The target is bacterial ribonuclease H: MSHVIIHTDGACKGNPGPGGWGAILQTGGGHEKELWGGEPLTTNNRMELMGAIMALEALTRPCRVDLHTDSKYVMQGITEWIRGWKARGWKTADKKPVKNDDLWRRLDEARARHDVKWHWVKGHAGHALNERADQLANRGVEEMRAAR

The starting antibody Fv, numbered sequentially along each chain, is: VH: EVQLQESGPSLVKPSQTLSLTCSVTGDSLVIPQESWIRKFPGNKLEYMGYINLEGRTFYHPSLKSRISITRDTSKNQHYLQLSSVTTEDTATYYCANKSLEYWGEGTLVTVSA VL: DIVLTQSPATLSVTPGDSVSLSCRASQSVRSALHWYQQKSHESPRLLIKYATELESGIPSRFSGSGSGTDFTLSINSVETEDFGMYFCQQSNKFPWTFGGGTKLEIK

A model of the two together, with the target as the first chain:
Amino acid sequence: MSHVIIHTDGACKGNPGPGGWGAILQTGGGHEKELWGGEPLTTNNRMELMGAIMALEALTRPCRVDLHTDSKYVMQGITEWIRGWKARGWKTADKKPVKNDDLWRRLDEARARHDVKWHWVKGHAGHALNERADQLANRGVEEMRAAR
Amino acid sequence: EVQLQESGPSLVKPSQTLSLTCSVTGDSLVIPQESWIRKFPGNKLEYMGYINLEGRTFYHPSLKSRISITRDTSKNQHYLQLSSVTTEDTATYYCANKSLEYWGEGTLVTVSA
Amino acid sequence: DIVLTQSPATLSVTPGDSVSLSCRASQSVRSALHWYQQKSHESPRLLIKYATELESGIPSRFSGSGSGTDFTLSINSVETEDFGMYFCQQSNKFPWTFGGGTKLEIK
């Protein structure tokens, strides 16, 4: 199984507002792939989710993945909350729909295709790949602004 | 790993549509994304546009009314169409990945009567 | 559109010389500035991404510096294979743009 190291980030100008996501995939042999995209009206948490989703969905076959994010929201969802959400049919304890359940279900499906280990990194702490992922997310934002 | 190859006519008449194909071969762990760039006589490079994984296209504003970038994922091919060409569209056309890390060999297209 | 101005237009050197090529942006591109080499009858080749990051497989005699609006590509001890065109490219704001190029030629 191929090993891939992934760094993701999300960005949004306003809440809601134009947003972008970015991902860097290190596929071995010094090779890197950059992914980015955006949404014209979204939130930061949705873009953080999209970074992870799109990176995992872009893999053409099952991989052993080390995925790095600076989003506590993504980390807490994937490591703590998702089990309970699945057990309750994607409802909160108050029986309301889980916020962003469309993307959470998509992420759950995408991660299930791979052997994924999740790593939290402190954002903007000078980590080069995290900063590059942030730049890709901002590129996504600018693309949404230019498309207007 | 991944190889990009442009194909299509080398001579196009003014007012016609320029159509090029980018064929992607080789093995890739990550789904390829392609873009189109052209280099004019005199070494001026222009980023023409790209199509993202979600199918949304982004075009250089000066080309927006004449350009179409599409793909056929079953054939691993991306396509460039540029309508209503003039002699000023004479250039070497390249396909490359979206972030311009890997480029095709390029193909010279001359627009002439 | 963000205009990238490269200088000098031509740089004539002897192999073994060390050189610096300049790229100036009309507005800040932060660190989203990349350098390419293109030799005759070849496709552009990425050298430096994000101002300072050496692309895999590129010799360590190449380096990049700068941020914001002023960027430099440096070549320590030019080799005969280094002669050709050099372009900077920005990806901070769409449409992405290229500089007009610097020709590195043998003296």

All structures and binding effects here are computed by a model, and none is measured.

The first candidate is light Trp96Ile, in CDR-L3, where the tryptophan lies against the target's Trp36 and Arg139. It scores above the starting design and becomes the incumbent. The isoleucine only grazes Arg139, and light Ser91 loses its hydrogen bonds to that arginine, so the contacts do not explain the gain.

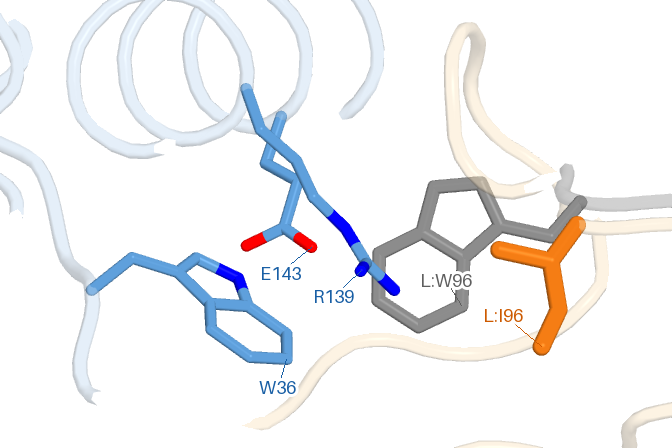
Light Trp96Ile near target Trp36, Arg139 and Glu143, with the old side chain gray, the new one orange and target residues blue. Here and below, any dashes link polar atoms that lie close in one sampled model; the description keeps to bonds found in a majority of the models.

Heavy Lys98Arg changes a CDR-H3 lysine that rests on the target's Trp36 and hydrogen-bonds to its backbone. The mutation is predicted to be harmless, and the incumbent stays. Arginine keeps those contacts and adds a salt bridge to target Glu143, evidently too little on its own.

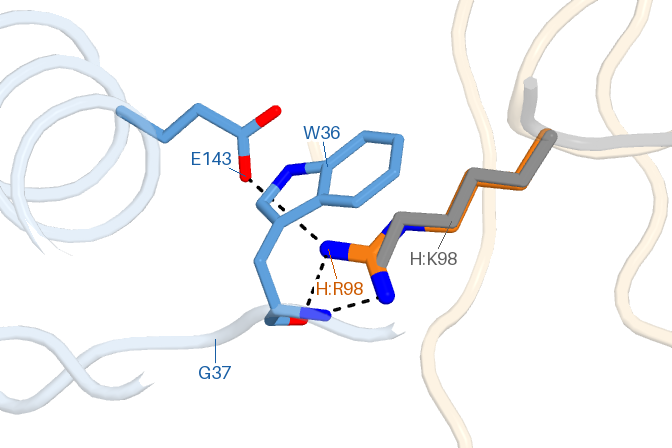
Heavy Lys98Arg with target Trp36, Gly37 and Glu143.

In CDR-H1, heavy Ser28Leu replaces a residue whose backbone hydrogen-bonds to target Thr60. This candidate scores level with the incumbent and is set aside. The bond survives, as one expects when it needs no side chain, though heavy Leu29 slips off target Val4 and Cys63.

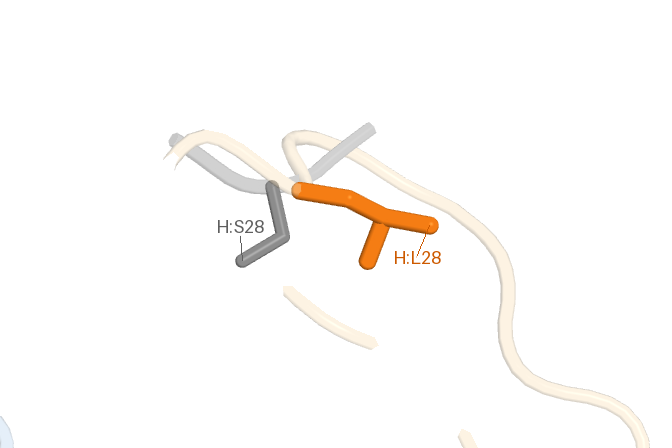
Heavy Ser28Leu, with no target residue near enough to draw.

Next come heavy Arg56Lys, Ser99Ala and Glu101Lys with light Tyr50Ile. Heavy Arg56 pairs with target Glu39, and heavy Glu101 brushes target Glu32 and Lys33. Heavy Ser99 and light Tyr50 both hydrogen-bond to target Glu34, the tyrosine also lying against it and Arg132. The combination scores far below the incumbent. The Glu39 salt bridge and the bonds to Glu34 disappear. Stripping the hydroxyl partners from that carboxylate is plausibly costly, but no mutation is isolated.

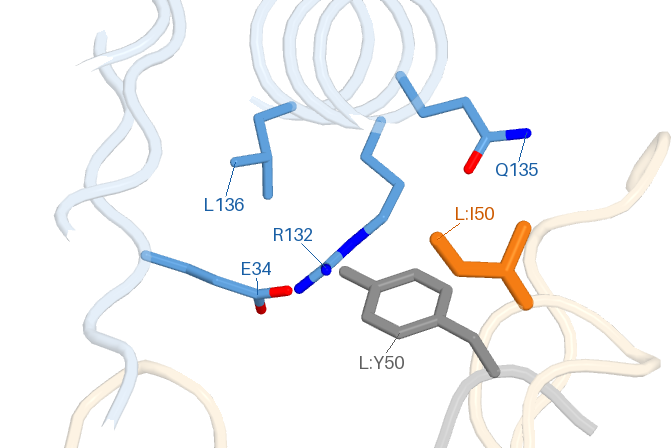
Light Tyr50Ile with target Glu34, Arg132, Gln135 and Leu136.

Another candidate combines heavy Leu29Thr, Ile31Leu and Glu54Asn with light Ser31Ala. Heavy Leu29 nestles among target Ser2, Val4, Thr27, Arg61 and Cys63, heavy Ile31 sits on target Ala58, heavy Glu54 pairs with target Arg106 near Glu39, and light Ser31 skims target Gln135. It underperforms in silico. Threonine keeps the backbone bonds to Thr60 but packs only against Thr27, and the Arg106 bridge goes. A smaller, more polar residue may suit this partly hydrophobic patch poorly, though the blame could lie elsewhere.

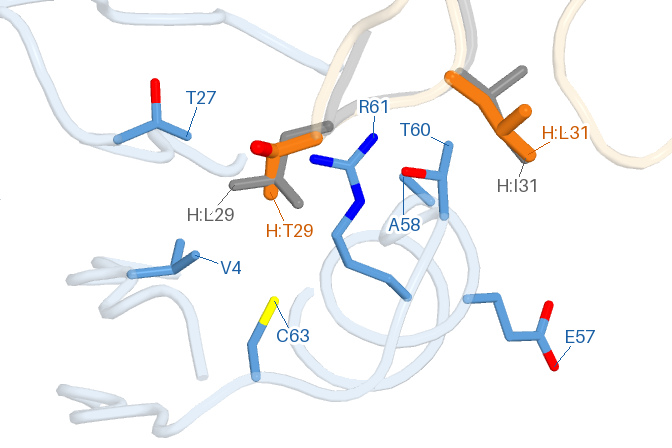
Heavy Leu29Thr and Ile31Leu with target Val4, Thr27, Ala58, Thr60, Arg61 and Cys63.

Heavy Ile31Lys, Phe58Leu and Lys98Arg are then tried with light Ser31Asn. The old heavy residues meet the target at Ala58, at Glu143 and Met144, and at Trp36, respectively, while the light serine hardly reaches Gln135. The set is predicted to be helpful and becomes the incumbent. Heavy Lys31 adds a hydrogen bond to the backbone of target Glu57, and heavy Leu58 lies along the target helix at Glu143, Ala146 and Ala147. Heavy Arg98 bridges to Glu143, and light Asn31 hydrogen-bonds to Gln135. The longer polar side chains seem to reach new partners, but the credit belongs to the group, since Lys98Arg alone made no difference.

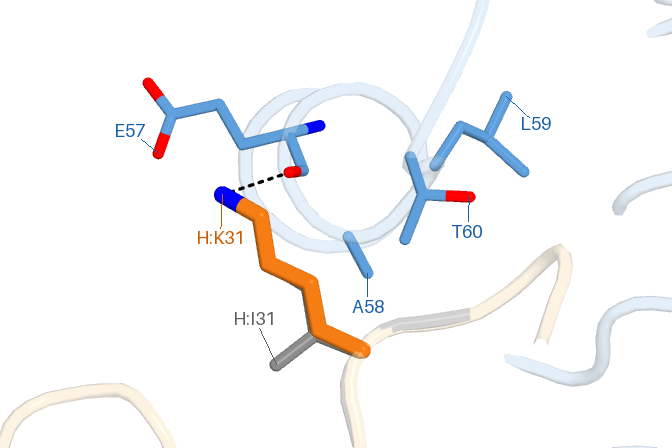
Heavy Ile31Lys with target Glu57, Ala58, Leu59 and Thr60.

Light Ile96Trp restores the original residue in place of an isoleucine that just reaches target Arg139. The reversion is predicted to be harmless, and isoleucine stays. Tryptophan regains target Trp36 and hydrogen-bonds to Glu143, and bonds from the light chain to Arg139 return, but heavy Arg98 loses its bridge to Glu143. These changes may cancel, and the isoleucine's earlier advantage appears to depend on context.

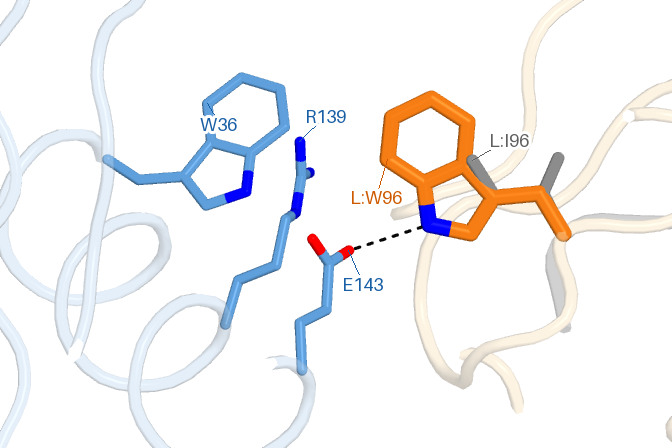
Light Ile96Trp with target Trp36, Arg139 and Glu143.

Heavy Glu54Lys reverses a CDR-H2 charge that lies on target Met54, close to the like-charged Glu39. It scores about even with the incumbent and is not kept. Lysine does form a salt bridge with Glu39, but heavy Arg56 already pairs with that carboxylate, so another partner may add little.

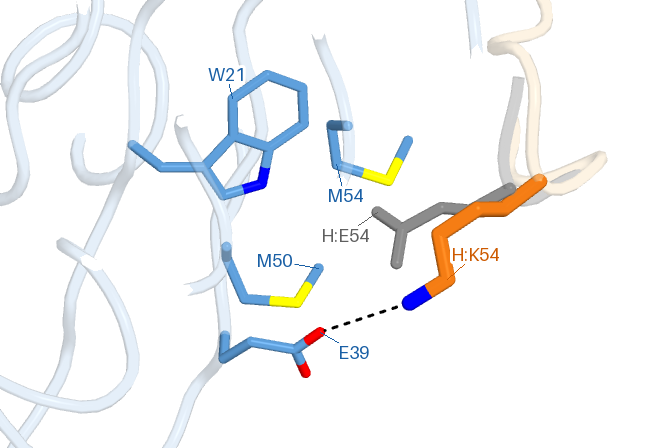
Heavy Glu54Lys with target Trp21, Glu39, Met50 and Met54.

Heavy Lys31Phe and Glu101Asn arrive with light Ser56Gln and Lys93Gln. On the target, heavy Lys31 bonds to the Glu57 backbone, heavy Glu101 pairs with Lys33, light Ser56 bonds to the Gly29 backbone, and light Lys93 grazes Glu142. The candidate matches the incumbent in silico without displacing it. Those polar bonds go, but phenylalanine spreads over target Ala58, Leu59 and Thr60, and heavy Glu1 takes over Lys33, which may compensate.

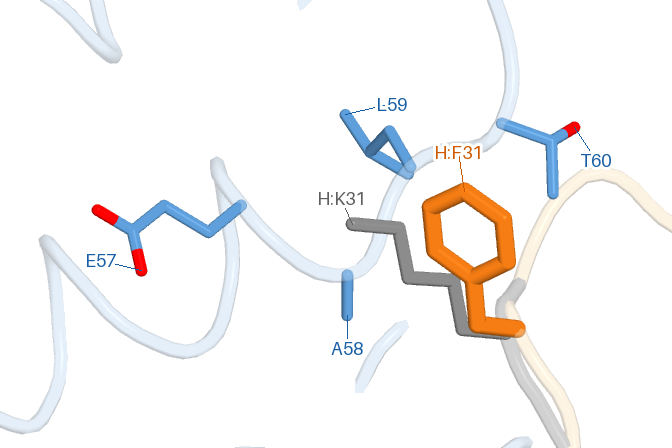
Heavy Lys31Phe with target Glu57, Ala58, Leu59 and Thr60.

The next candidate carries heavy Leu29Ile and Leu53Arg with light Tyr50Glu and Ser91Gly. Heavy Leu29 fills its patch around target Thr27, and light Tyr50 holds target Glu34 and Arg132. Heavy Leu53 only brushes target Leu35, Met54 and Ala58, as light Ser91 does Arg139. The set is predicted to be very harmful. Isoleucine still packs, and the arginine and glycine find hydrogen bonds, but light Glu50 puts a negative charge beside target Glu34, which also loses its bond to heavy Ser99. That repulsion is the likeliest culprit.

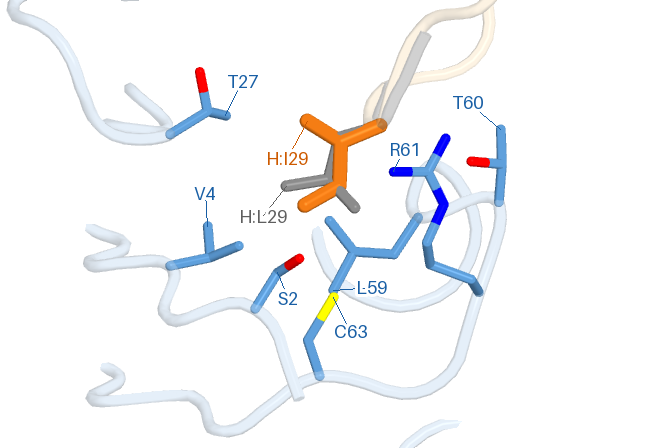
Heavy Leu29Ile with target Ser2, Val4, Thr27, Thr60, Arg61 and Cys63.

Light Ala32Ser alters a CDR-L1 residue at the fringe of target Gln135. It scores alongside the incumbent, which remains. The added hydroxyl finds no partner, and the contact stays marginal.

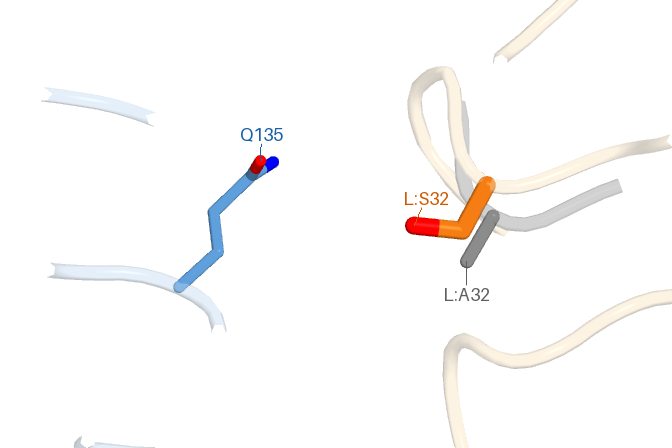
Light Ala32Ser with target Gln135.

Heavy Ser99Lys and Tyr102Leu are combined with light Ser56Ala and Ser91Arg. Heavy Ser99 bonds to target Glu34 and light Ser56 to the target's Gly29 backbone, while heavy Tyr102 and light Ser91 skim target Lys33 and Arg139, respectively. This candidate underperforms badly in silico. Lysine gains a salt bridge to Glu34 and packs against Trp36, yet the light chain loses its links to target Gly29, Glu32 and Gln135. The long lysine and arginine may crowd the meeting of the two chains with the target, with the arginine also bringing like charge toward Arg139.

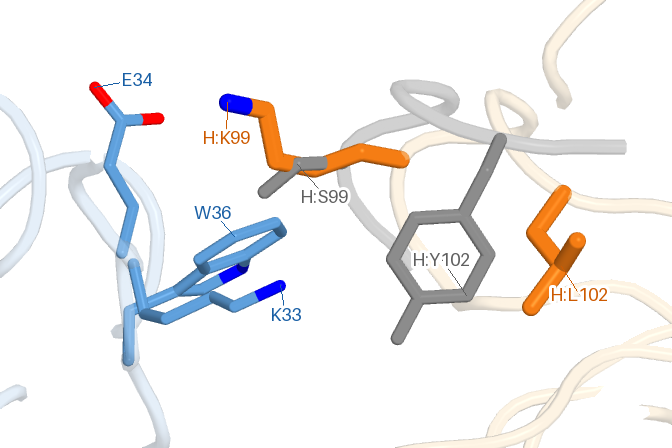
Heavy Ser99Lys and Tyr102Leu with target Lys33, Glu34 and Trp36.

Heavy Leu29Val, Val30Ile, Glu54Gln and Arg56Lys follow. On the target, the old residues respectively contact the Thr27 patch, Leu25 and Lys33, Met54, and Glu39 with the Gly38 backbone. Together the mutations are predicted to be harmless, and none is adopted. Valine retreats to target Thr27 and Arg61, isoleucine extends to Thr27, and this time lysine keeps the Glu39 bridge. The chemistry is probably conserved well enough.

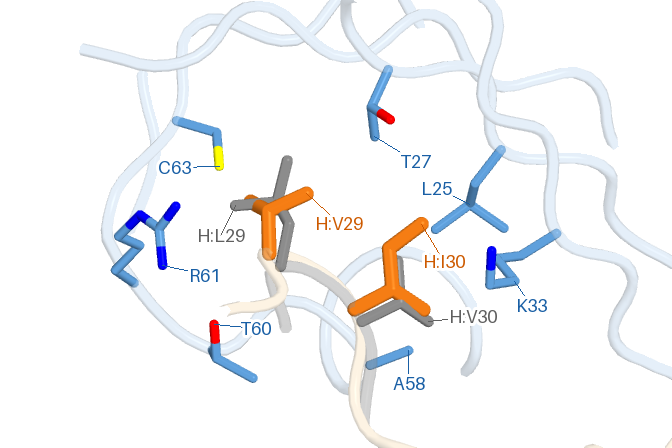
Heavy Leu29Val and Val30Ile with target Leu25, Thr27, Lys33, Thr60 and Arg61.

Heavy Leu29Ile, at the target's Thr27 patch, is now paired with light Ser91Asp, where serine scarcely meets target Arg139. The pair scores on a par with the incumbent and is dropped. Aspartate forms a salt bridge with Arg139, while isoleucine retains only its backbone bonds to target Thr60, so gain and loss may balance. Heavy Ser99 also loses its bond to target Glu34, which suggests that bond is dispensable.

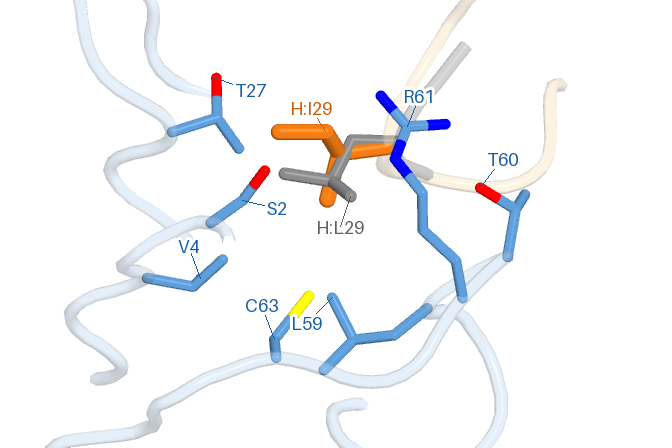
Heavy Leu29Ile with target Val4, Thr27, Thr60, Arg61 and Cys63.

Heavy Val30Leu enlarges a side chain lying on target Leu25 and Lys33. The predicted effect is neutral, so valine stays. Leucine exchanges Leu25 for target Ala58, apparently an even trade in packing.

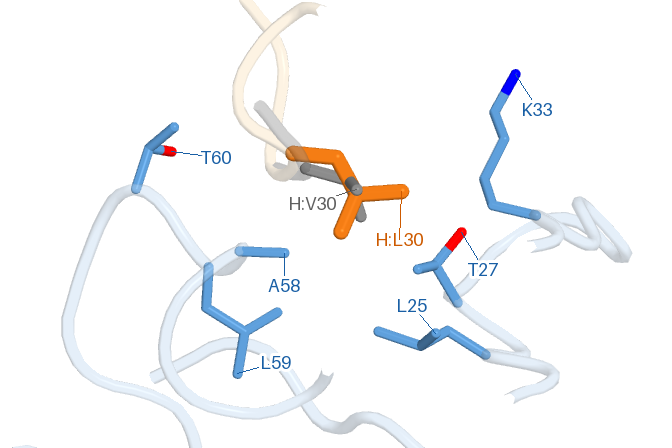
Heavy Val30Leu with target Leu25, Thr27, Lys33 and Ala58.

Heavy Ser28Leu returns with heavy Glu34Val. The serine bonds to target Thr60 through its backbone, and the glutamate has no steady target contact. The pair outperforms the incumbent in silico and replaces it. Neither new side chain gains a contact; light Tyr50 picks up target Gln135, while heavy Leu29 gives up Ser2, Val4 and Cys63. The contacts offer no clear explanation. Since Ser28Leu was neutral on an earlier incumbent, an indirect effect of Glu34Val is plausible but untested.

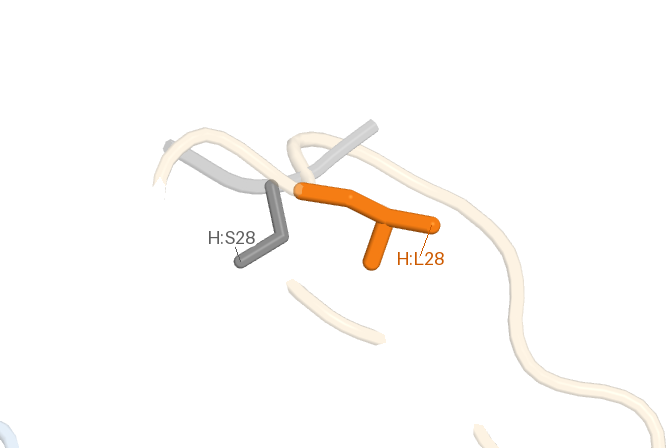
Heavy Ser28Leu, which has no target residue close enough to show.

Heavy Leu29Ser, Leu58Phe and Ser99Asp are tried with light Ser56Val. Heavy Leu29 rests on target Thr27 and Arg61, heavy Leu58 lines target Glu143, Ala146 and Ala147, heavy Ser99 bonds to target Glu34, and light Ser56 is now free of the target. The candidate scores far below the incumbent. Phenylalanine still lies on the helix, but serine loses the leucine's packing, aspartate faces the like charge of Glu34, and salt bridges to target Arg61 and Glu39 vanish. Repulsion and lost packing could both contribute.

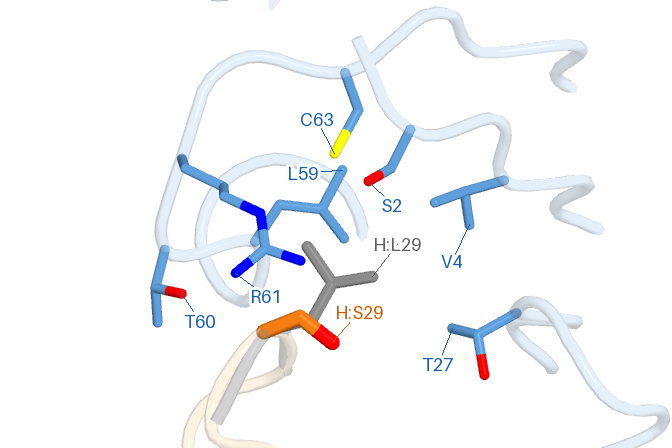
Heavy Leu29Ser with target Thr27, Thr60 and Arg61.

The best design therefore carries heavy Ser28Leu, Ile31Lys, Glu34Val, Phe58Leu and Lys98Arg with light Ser31Asn and Trp96Ile. It scores far above the start, with a confidently predicted interface: VH: EVQLQESGPSLVKPSQTLSLTCSVTGDLLVKPQVSWIRKFPGNKLEYMGYINLEGRTLYHPSLKSRISITRDTSKNQHYLQLSSVTTEDTATYYCANRSLEYWGEGTLVTVSA VL: DIVLTQSPATLSVTPGDSVSLSCRASQSVRNALHWYQQKSHESPRLLIKYATELESGIPSRFSGSGSGTDFTLSINSVETEDFGMYFCQQSNKFPITFGGGTKLEIK

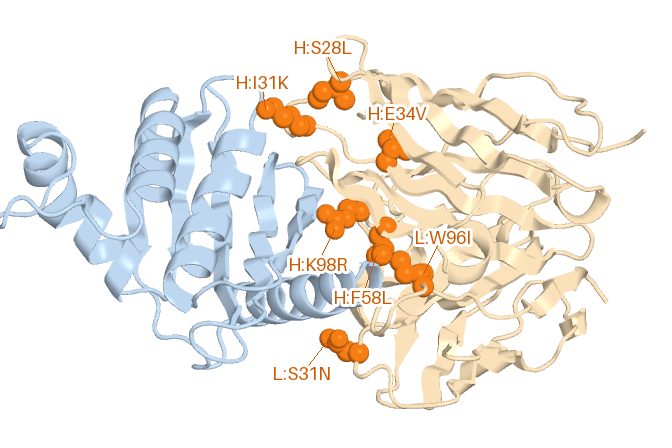
The final complex, with the target pale blue, the binder pale orange and side chains that differ from the start as orange spheres.

The predictions favor a CDR-H1 whose backbone hydrogen-bonds to target Ala58 and Thr60, with aliphatic side chains at heavy 29 and 30 against target Leu25, Thr27 and Arg61. They favor positive residues at heavy 56, facing target Glu39, and heavy 98, over target Trp36 and near Glu143. Heavy Tyr50 and a hydrophobic heavy 58 cover the helix around Glu143. Acidic heavy Asp27 and light Glu53 meet target Arg61 and Arg132, light Lys49 meets target Glu32, and light Asn31 bonds to target Gln135.

Target Glu34 appears most sensitive, with light Tyr50 and the small, neutral heavy Ser99 as its preferred neighbors. Every candidate replacing either scores far lower, although always with other mutations present. The predictions argue against acids beside Glu34 and, more tentatively, against small polar residues at heavy 29, and they give little reward for an extra salt bridge alone.